Engineer: The surface this antibody Fv covers on a Bacillota Holliday junction resolvase is mainly one face of a helix, with the loops beside it.

The target sequence is: MTVKNKKTPQQIGKASKRKGARFELEIAHYLQAHGYPSAHRTAQHCGKTGDACDVEGIEGLHVECKHVEKLNLYGAYHQAVRDSSANGNGNIPVVIHKRNREETLVTLSLDNFIQIYSASKSGGQKGDL

The starting design is: VH: EVQLVQSGAEVKKPGESLKISCKGSGYFSSQDLMGWVRQMPGKGLEWMGDILMHYGDPYYSEKFKVQVTISADKSISTAYLQWSSLKASDTAMYYCARLPGAGIGVFQYWGQGTLVTVSS VL: DIVMTQTPLSLSVTPGQPASISCRSSQSLVRSDGKTKLHWYLQKPGQSPQLLIYEASKRFEGVPDRFSGSGSGTDFTLKISRVEAEDVGVYYCMQYLQLPPTFGQGTKVEIK

A model of the two together, with the target as the first chain:
């Protein structure tokens, strides 16, 4: 039986907000190291807006970041879809997420995954000659 | 051309339930939103909420969150706005509006409106 | 919520004369990518709203070039260079920078 944390709702809220901000920075730094030097947290440069993604500087993607132990995955994904639609730039909505002591995962629709995967195979074959 | 066709005018009494509809022509993508906008007699436009048509996932403005239910049936490209118990203050014109998922990020197609009159 | 304030609330214009409608937002409508999420709608008498201008200055397809939008940040203007009879109606500015989307109060334009 797991004993619940005795923190107050306010202490839990602060810890969760700080954890989310750190995770966004981690993802931004990861992307910088993997060929996206412009990647950065959206909140670093201006007030976060309702349709803004969490991490900018990766072309074609609308990135939402979640570092929580119990993720409402479809809720998070629908938020990413709604925000991407309101942006009006056609960016692919993705949720980058993890739990403590677990590997970071990316969730996107199957249709968008296949579209990306197919493009990667064509580009790799043709671009290497 | 995209068309949104709404259900006809309604005359109701306080306490009655009501469900009005908005049917779109063409297919809605997984990123399409259908919004609902209220216009009280002689007043301006108020956004009530919207729904991701493909997923049936609504979002509500705080003002309307407990007053109405927004739902969709994607198999017939139809969104719904629903009251469990109407009040006289619900008398208004109700518009649906579509934001295309691969569009310009704006509610650009509008239905003809459904007039709802609630009176004793 | 972002508050949108329109002035004037009513205009009476001689046909062929210009008209100008102001819209002010309670905070900047410029998104981090530089797009301005301010839009203009016209509701003609007895009709549903129709999109005129999006992203502050871009005319929607089919909108006559006598309509122009300008502004950035918090202050925006819709101009009609020569008002025609079919331009009568109520003009709304609307922000969709963040949820909930919000409208101005509307500006009624009439021909005198």
């Amino acid at each position: 039986m797991t004993v619940k944390n005795k923190k107050t709702p306010q202490q839990i809220g602060k810890a969760s907000k700080r954890k989310g901000a750190r995770f966004e920075l981690e993802i931004a730094h990861y992307l910088q190291a993997h060929g996206y030097p412009s990647a950065h947290r959206t909140a670093q440069h201006c007030g976060k807006t309702g349709d803004a993604c969490d991490v900018e500087g990766i072309e074609g993607l609308h990135v939402e970041c979640k570092h929580v132990e119990k993720l409402n995955l479809y809720g998070a994904y629908h938020q990413a879809v709604r925000d991407s639609s309101a942006n009006g730039n056609g960016n692919i909505p993705v949720v980058i997420h993890k739990r403590n002591r677990e590997e970071t995962l990316v969730t996107l629709s199957l249709d968008n995954f296949i579209q990306i995967y197919s493009a990667s195979k064509s580009g790799g074959q043709k671009g290497d000659l | 051309e995209v068309q949104l066709v709404q259900s006809g005018a309604e005359v109701k009494k306080p306490g009655e339930s009501l469900k009005i509809s908005c049917k779109g022509s063409g297919y809605f993508s997984s990123q399409d939103l259908m919004g609902w906008v209220r216009q009280m007699p002689g007043k301006g436009l108020e956004w009530m909420g919207d729904i991701l048509m493909h997923y049936g996932d609504p979002y509500y403005s705080e003002k309307f969150k407990v007053q109405v239910t927004i739902s969709a049936d994607k198999s017939i490209s139809t969104a719904y706005l629903q009251w469990s118990s109407l009040k006289a203050s619900d008398t208004a014109m109700y518009y649906c509006a579509r934001l295309p998922g691969a569009g310009i990020g704006v509610f650009q197609y509008w239905g003809q409106g459904t007039l709802v009159t609630v009176s004793s | 919520d972002i508050v949108m304030t329109q002035t004037p609330l009513s205009l009476s214009v001689t046909p062929g004369q210009p008209a100008s409608i102001s819209c002010r937002s309670s905070q900047s409508l410029v998104r981090s990518d530089g797009k301005t999420k301010l839009h203009w709608y016209l509701q003609k008498p007895g009709q549903s709203p129709q999109l005129l201008i999006y992203e502050a200055s871009k005319r929607f397809e089919g909108v006559p070039d006598r309509f122009s939008g300008s502004g950035s940040g918090t202050d925006f203007t819709l101009k009609i260079s020569r008002v025609e009879a079919e331009d009568v109606g109520v003009y709304y500015c609307m922000q969709y920078l963040q949820l909930p989307p919000t409208f101005g109060q509307g500006t009624k334009v009439e021909i005198k």

Analyst: Every structure and binding effect here is a computed estimate, plausible perhaps, but never measured. Numbering runs sequentially along each chain, and antibody residues are labelled heavy or light. At the start, the heavy chain covers target His78, Val81, Arg82 and Ser85 along the helix. The light chain meets its end at Ala86 and Asn87, and also reaches target Asp51 and Glu56.

Engineer: What does heavy p.Asp57Ser, in CDR-H2, do?

Analyst: It is predicted to be tolerated, without gain, so the starting design remains the current lead. Serine still rests against target His78 but loses the hydrogen bonds to His78 and Arg82, which suggests they contribute little.

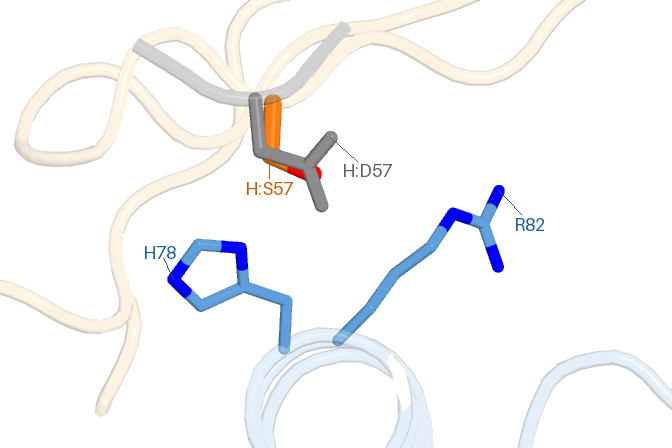
Heavy p.Asp57Ser is shown with the old side chain gray, the new one orange, and target His78 and Arg82 blue. Each close-up shows one of several predicted models, with close polar atoms joined by dashes; some don't hold up in repeat predictions, and the text doesn't count them.

Engineer: How about combining heavy p.Asp57Tyr, p.Pro100Asp and p.Ile104Leu with light p.Leu97Ile?

Analyst: This candidate is predicted to bind more weakly and is dropped. Heavy Tyr57 keeps only the packing against target His78. The other substitutions, in CDR-H3 and CDR-L3, hardly reach the target, while heavy Gln31 gains hydrogen bonds to target Ser84 and Asn91. The contacts single out no culprit.

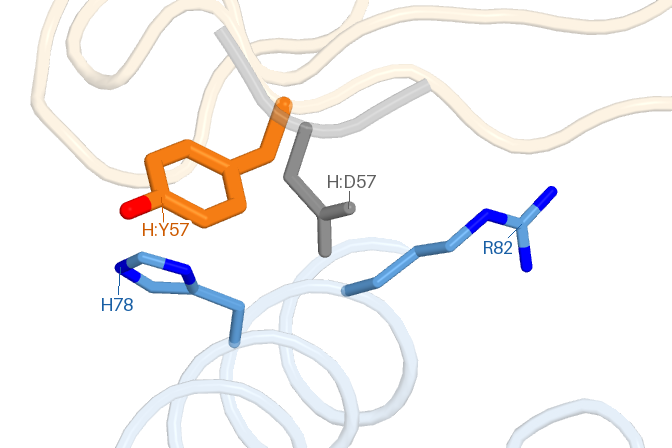
Heavy p.Asp57Tyr appears beside target His78 and Arg82.

Engineer: And heavy p.Leu52Glu, in CDR-H2?

Analyst: The predicted effect is strongly negative, so leucine stays. It lies against target His78, Val81 and Arg82, whereas the glutamate candidate cannot be placed reliably. Burying a charge against this patch is probably costly, even with an arginine nearby.

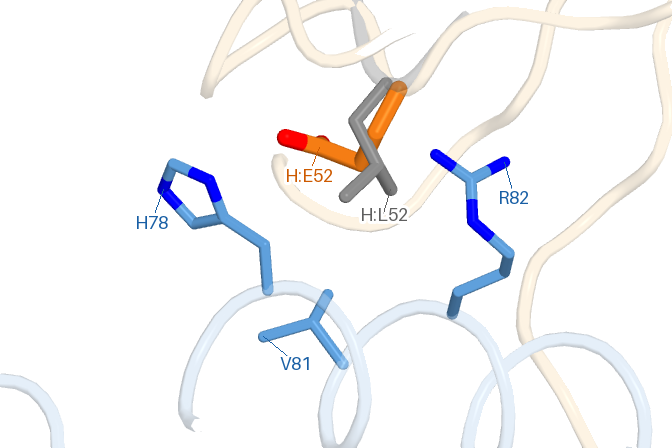
Heavy p.Leu52Glu is laid onto the earlier pose, with target His78, Val81 and Arg82.

Engineer: What happens with light p.Tyr96Arg, in CDR-L3?

Analyst: Predicted binding is about the same, and tyrosine is retained. Either side chain lies against target Ala86, so that contact seems not to need a ring. Light Arg31 also picks up packing against target Ala52, without evident benefit.

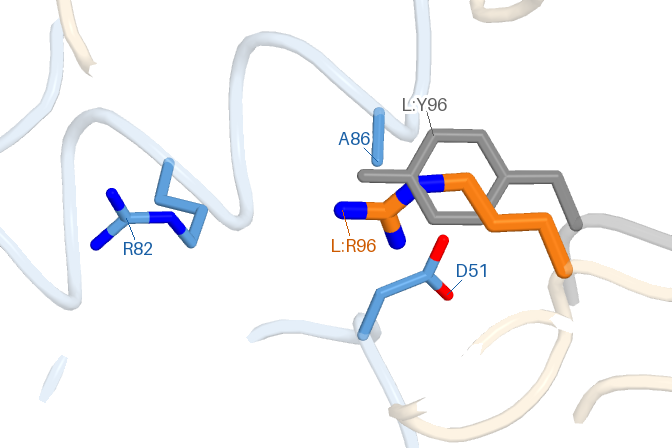
Light p.Tyr96Arg is drawn with target Asp51, Arg82 and Ala86.

Engineer: What about light p.Arg31Leu, in CDR-L1?

Analyst: It is predicted to bind more tightly and becomes the current lead. Arginine's salt bridge to target Asp51 and hydrogen bonds to Asn87 go, and leucine packs against target Ala52 and Asn87. Light Lys35 and Lys37 gain hydrogen bonds to the target backbone at Gly88 and Asn87, respectively. Better seating of the loop may outweigh the lost charge pair.

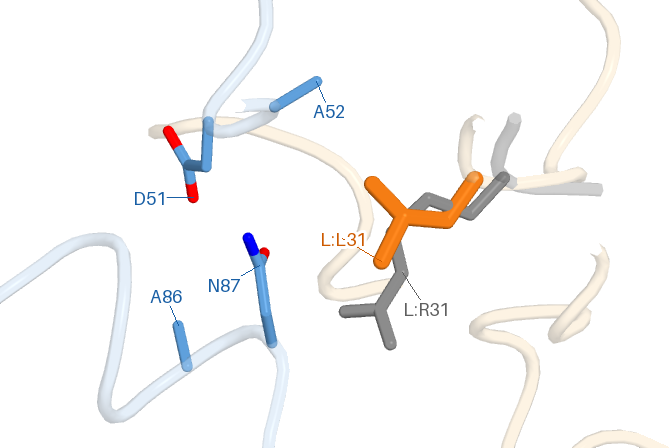
Light p.Arg31Leu sits among target Asp51, Ala52, Ala86 and Asn87.

Engineer: And light p.Asp33Ser, in the same loop?

Analyst: That is predicted to be damaging and is not kept. Aspartate only grazes target Asn89, and serine makes no lasting contact. However, light Leu31 loses its packing against target Asn87, and light Lys35 shifts its hydrogen bond from target Gly88 to Asn87. The aspartate may help position its neighbours.

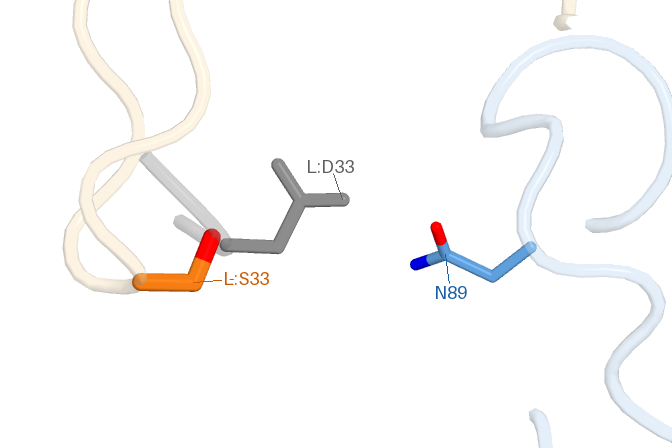
Light p.Asp33Ser is shown near target Asn89.

Engineer: How does light p.Leu99Ser, in CDR-L3, fare?

Analyst: The predicted effect is positive, making this the current lead. Leucine merely brushes target Asp51 and Arg82. Serine hydrogen-bonds to both, and its backbone also bonds to Asp51. Target Arg82 gains a bond from light Tyr96 while losing one from the heavy Asp57 backbone. A small hydroxyl group plausibly suits these charged residues better than a hydrocarbon.

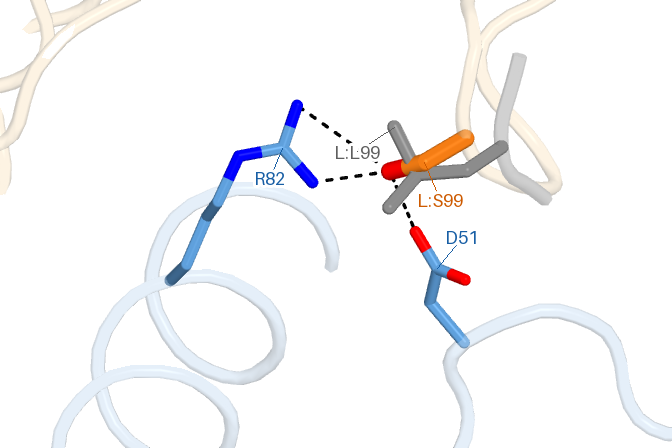
Light p.Leu99Ser appears with target Asp51 and Arg82.

Engineer: What of heavy p.Ile104Leu alone, in CDR-H3?

Analyst: Its predicted effect is neutral, and the current lead stands. Both isomers just skim target Gly88, so moving the branch changes little.

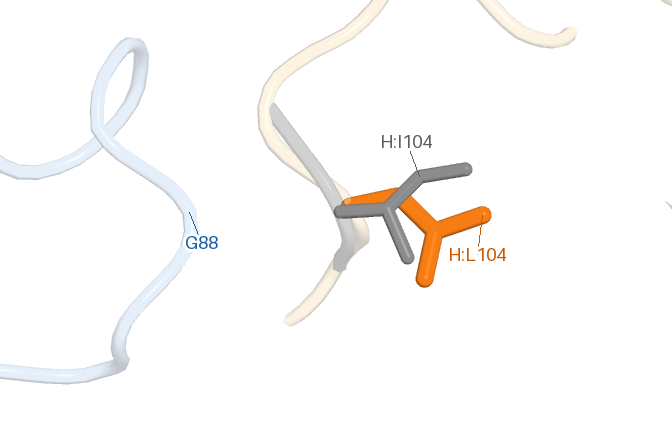
Heavy p.Ile104Leu is drawn beside target Gly88.

Engineer: And next door, heavy p.Gly105Ser?

Analyst: This candidate is predicted to bind far more weakly, so glycine stays. Where glycine makes only glancing contact, serine hydrogen-bonds to the target backbone at Ser85, Ala86 and Gly88. But heavy Leu99 comes off target Ser85, and light Tyr96 and Ser99 lose their bonds to target Arg82, although heavy Asp57 regains its own. The added side chain may wedge the surfaces out of position.

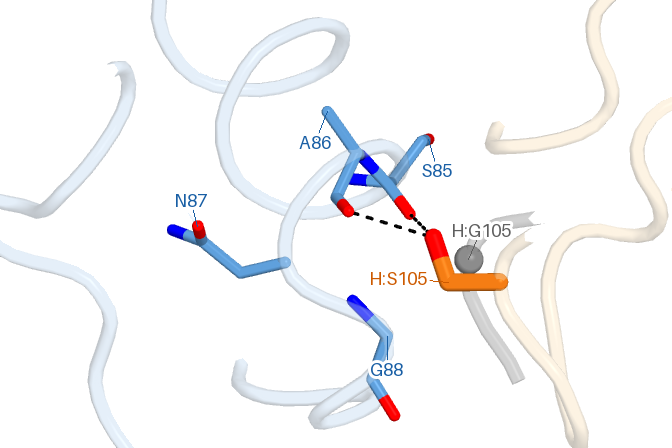
Heavy p.Gly105Ser is shown with target Ser85 through Gly88.

Engineer: What does heavy p.Leu52Phe do?

Analyst: It is predicted to be severely damaging and is discarded. Leucine's fit against target His78, Val81 and Arg82 gives way to an uncertain binding arrangement. Taken with the glutamate result, this suggests that size and shape matter here alongside nonpolar character.

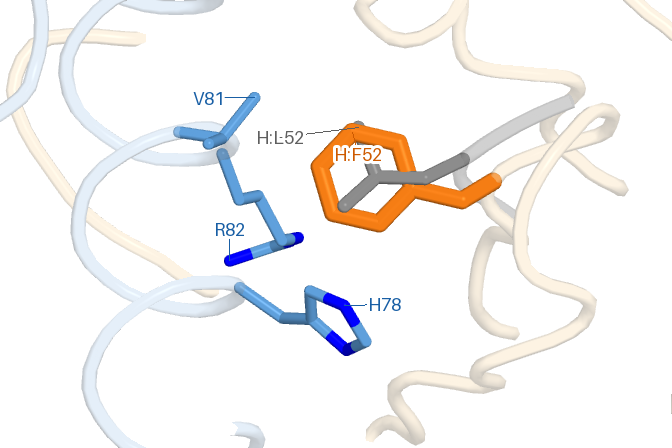
Heavy p.Leu52Phe appears with target His78, Val81 and Arg82.

Engineer: What about heavy p.Gln31Arg together with light p.Leu31Arg, p.Lys35Arg and p.Leu97Tyr?

Analyst: The combination is predicted to be advantageous and becomes the current lead. In CDR-H1, heavy Arg31 keeps glutamine's contacts with target Val81 and Ser85, adding hydrogen bonds to Ser84 and the Asn91 backbone. In CDR-L3, light Tyr97 keeps leucine's backbone bond to target Asp51, spreads across Lys48, Thr49 and Gly50, and bonds to the backbone of Lys48 and Thr49.

The restored light Arg31 packs against target Ala52, as leucine does, and bonds to Asn87 and the Thr49 backbone. Light Arg35 bonds to the target backbone at Asn87 instead of Gly88. Long hydrogen-bond donors may suit this exposed backbone, but no single substitution can take the credit.

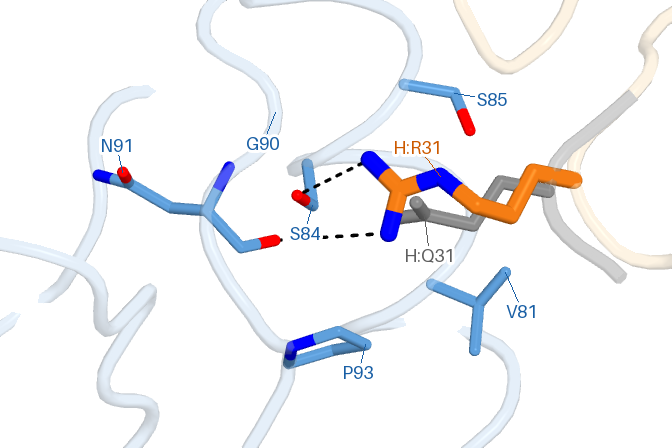
Heavy p.Gln31Arg is drawn with target residues including Val81, Ser84, Ser85 and Asn91.

Engineer: And light p.Arg31Tyr from there?

Analyst: It is predicted to bind about as tightly, so arginine remains. Tyrosine keeps contact with target Ala52 and Asn87, and bonds to the backbone of Asp51 and Ala52 in place of Thr49. A positive charge appears unnecessary here.

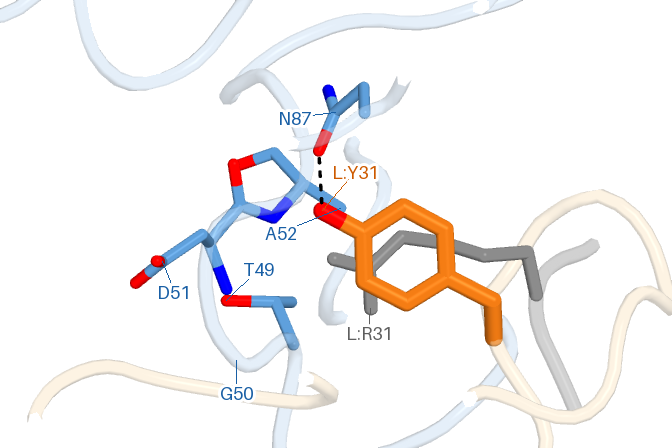
Light p.Arg31Tyr is shown with target Thr49 through Ala52, and Asn87.

Engineer: How does heavy p.Gly105Asn come out?

Analyst: The predicted effect is strongly negative, and it is set aside. Unlike glycine, asparagine bonds to the target Ser85 backbone and presses against Asn87 and Gly88. Heavy Leu99 again loses target Ser85, heavy Arg31 cedes target Val81 to heavy Tyr55, and light Arg31 loses target Thr49. Crowding would explain both this and the serine result.

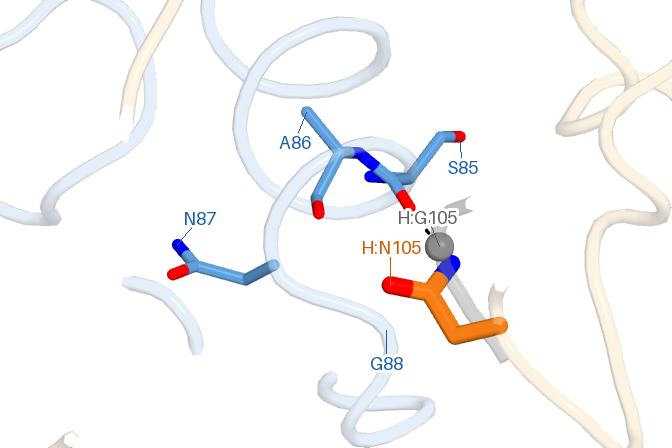
Heavy p.Gly105Asn appears beside target Ser85 through Gly88.

Engineer: What about heavy p.Tyr55Arg, in CDR-H2?

Analyst: Much weaker binding is predicted, so tyrosine stays. Its ring rests against target His78, which arginine scarcely reaches. A flexible, charged chain is probably a poor replacement for that flat surface.

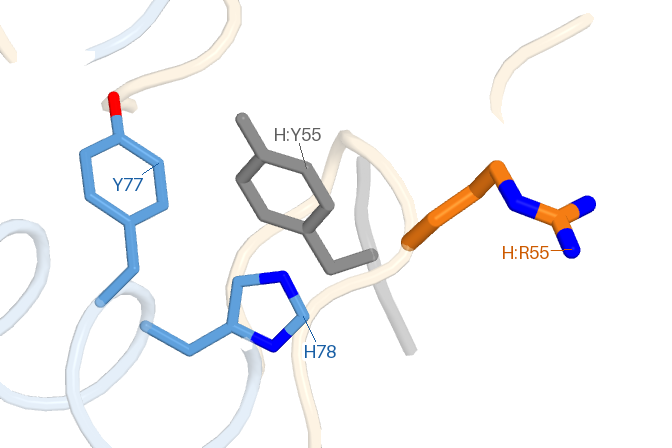
Heavy p.Tyr55Arg is drawn with target Tyr77 and His78.

Engineer: And heavy p.Tyr55Lys and p.Gly105Ala with light p.Tyr96Phe and p.Tyr97Phe?

Analyst: This candidate is predicted to be highly damaging and is dropped. No dependable pose emerges, so its contacts are unknown. It removes the ring beside target His78 and the hydroxyls near target Arg82, Lys48 and Thr49, and enlarges heavy Gly105. Earlier candidates cast suspicion on the heavy substitutions, but neither is isolated.

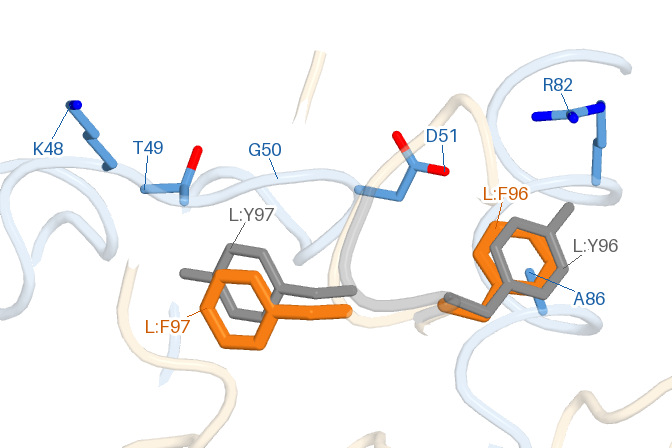
Light p.Tyr97Phe and p.Tyr96Phe are laid onto the earlier pose, with target Lys48 through Asp51, Arg82 and Ala86.

Engineer: What does light p.Tyr96Phe do by itself?

Analyst: It is predicted to be tolerated, leaving the current lead unchanged. Packing against target Ala86 survives, and the lost hydrogen bond to Arg82 seems dispensable. This substitution alone therefore does not explain the preceding result.

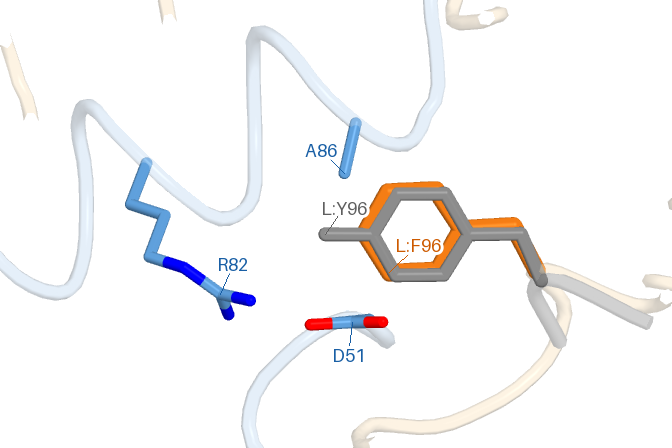
Light p.Tyr96Phe is shown with target Asp51, Arg82 and Ala86.

Engineer: And light p.Lys37Leu, in CDR-L1?

Analyst: The predicted effect is negative, so lysine stays. It hydrogen-bonds to the target backbone at Ala86 and Asn87, while leucine only brushes Asn87. Despite new bonds elsewhere, light Arg31 loses target Thr49 and Ala52, and light Tyr97 loses its bond to target Lys48. Lysine's amine probably suits the free carbonyls at the helix end.

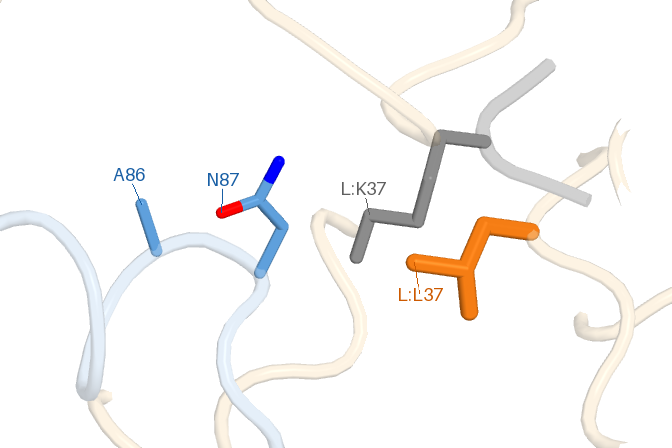
Light p.Lys37Leu appears beside target Ala86 and Asn87.

Engineer: Which design is best overall?

Analyst: The current lead, carrying heavy p.Gln31Arg and light p.Lys35Arg, p.Leu97Tyr and p.Leu99Ser, with light Arg31 restored. It is predicted to bind far more tightly than the start, with moderate confidence in the modelled interface.

Its sequence is: VH: EVQLVQSGAEVKKPGESLKISCKGSGYFSSRDLMGWVRQMPGKGLEWMGDILMHYGDPYYSEKFKVQVTISADKSISTAYLQWSSLKASDTAMYYCARLPGAGIGVFQYWGQGTLVTVSS VL: DIVMTQTPLSLSVTPGQPASISCRSSQSLVRSDGRTKLHWYLQKPGQSPQLLIYEASKRFEGVPDRFSGSGSGTDFTLKISRVEAEDVGVYYCMQYYQSPPTFGQGTKVEIK

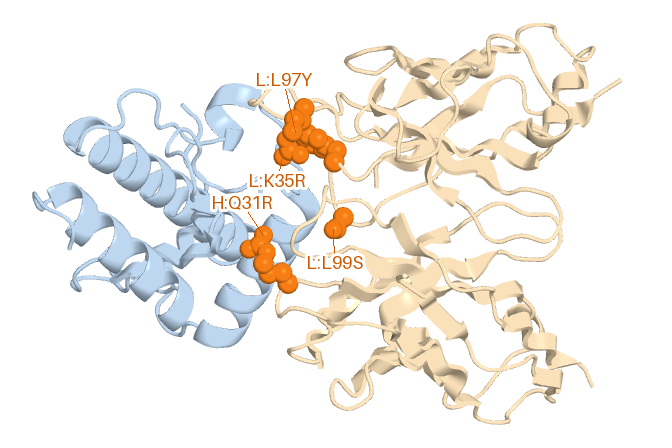
The final complex shows the target pale blue, the antibody pale orange, and side chains that differ from the start as orange spheres.

Engineer: So what does this target want from a binder?

Analyst: The predictions favor a close fit along the helix: heavy Leu52 against target His78, Val81 and Arg82, the heavy Tyr55 ring beside His78, and glycine at heavy 105. Target Arg82 also has a salt bridge with heavy Asp50 and packing from heavy Leu33 and Tyr59, though no candidate varies these.

Around that core, they favor a small hydroxyl at light 99 for target Asp51 and Arg82, lysine at light 37 for the helix end, and aspartate at light 33. Heavy Arg31 and light Arg31, Arg35 and Tyr97 are favored as a group. There is some latitude at heavy 57 and 104 and light 31 and 96.

They argue against glutamate or a bulky ring at heavy 52, arginine at heavy 55, a nonpolar replacement at light 37, and added bulk at heavy 105, even when it brings new hydrogen bonds.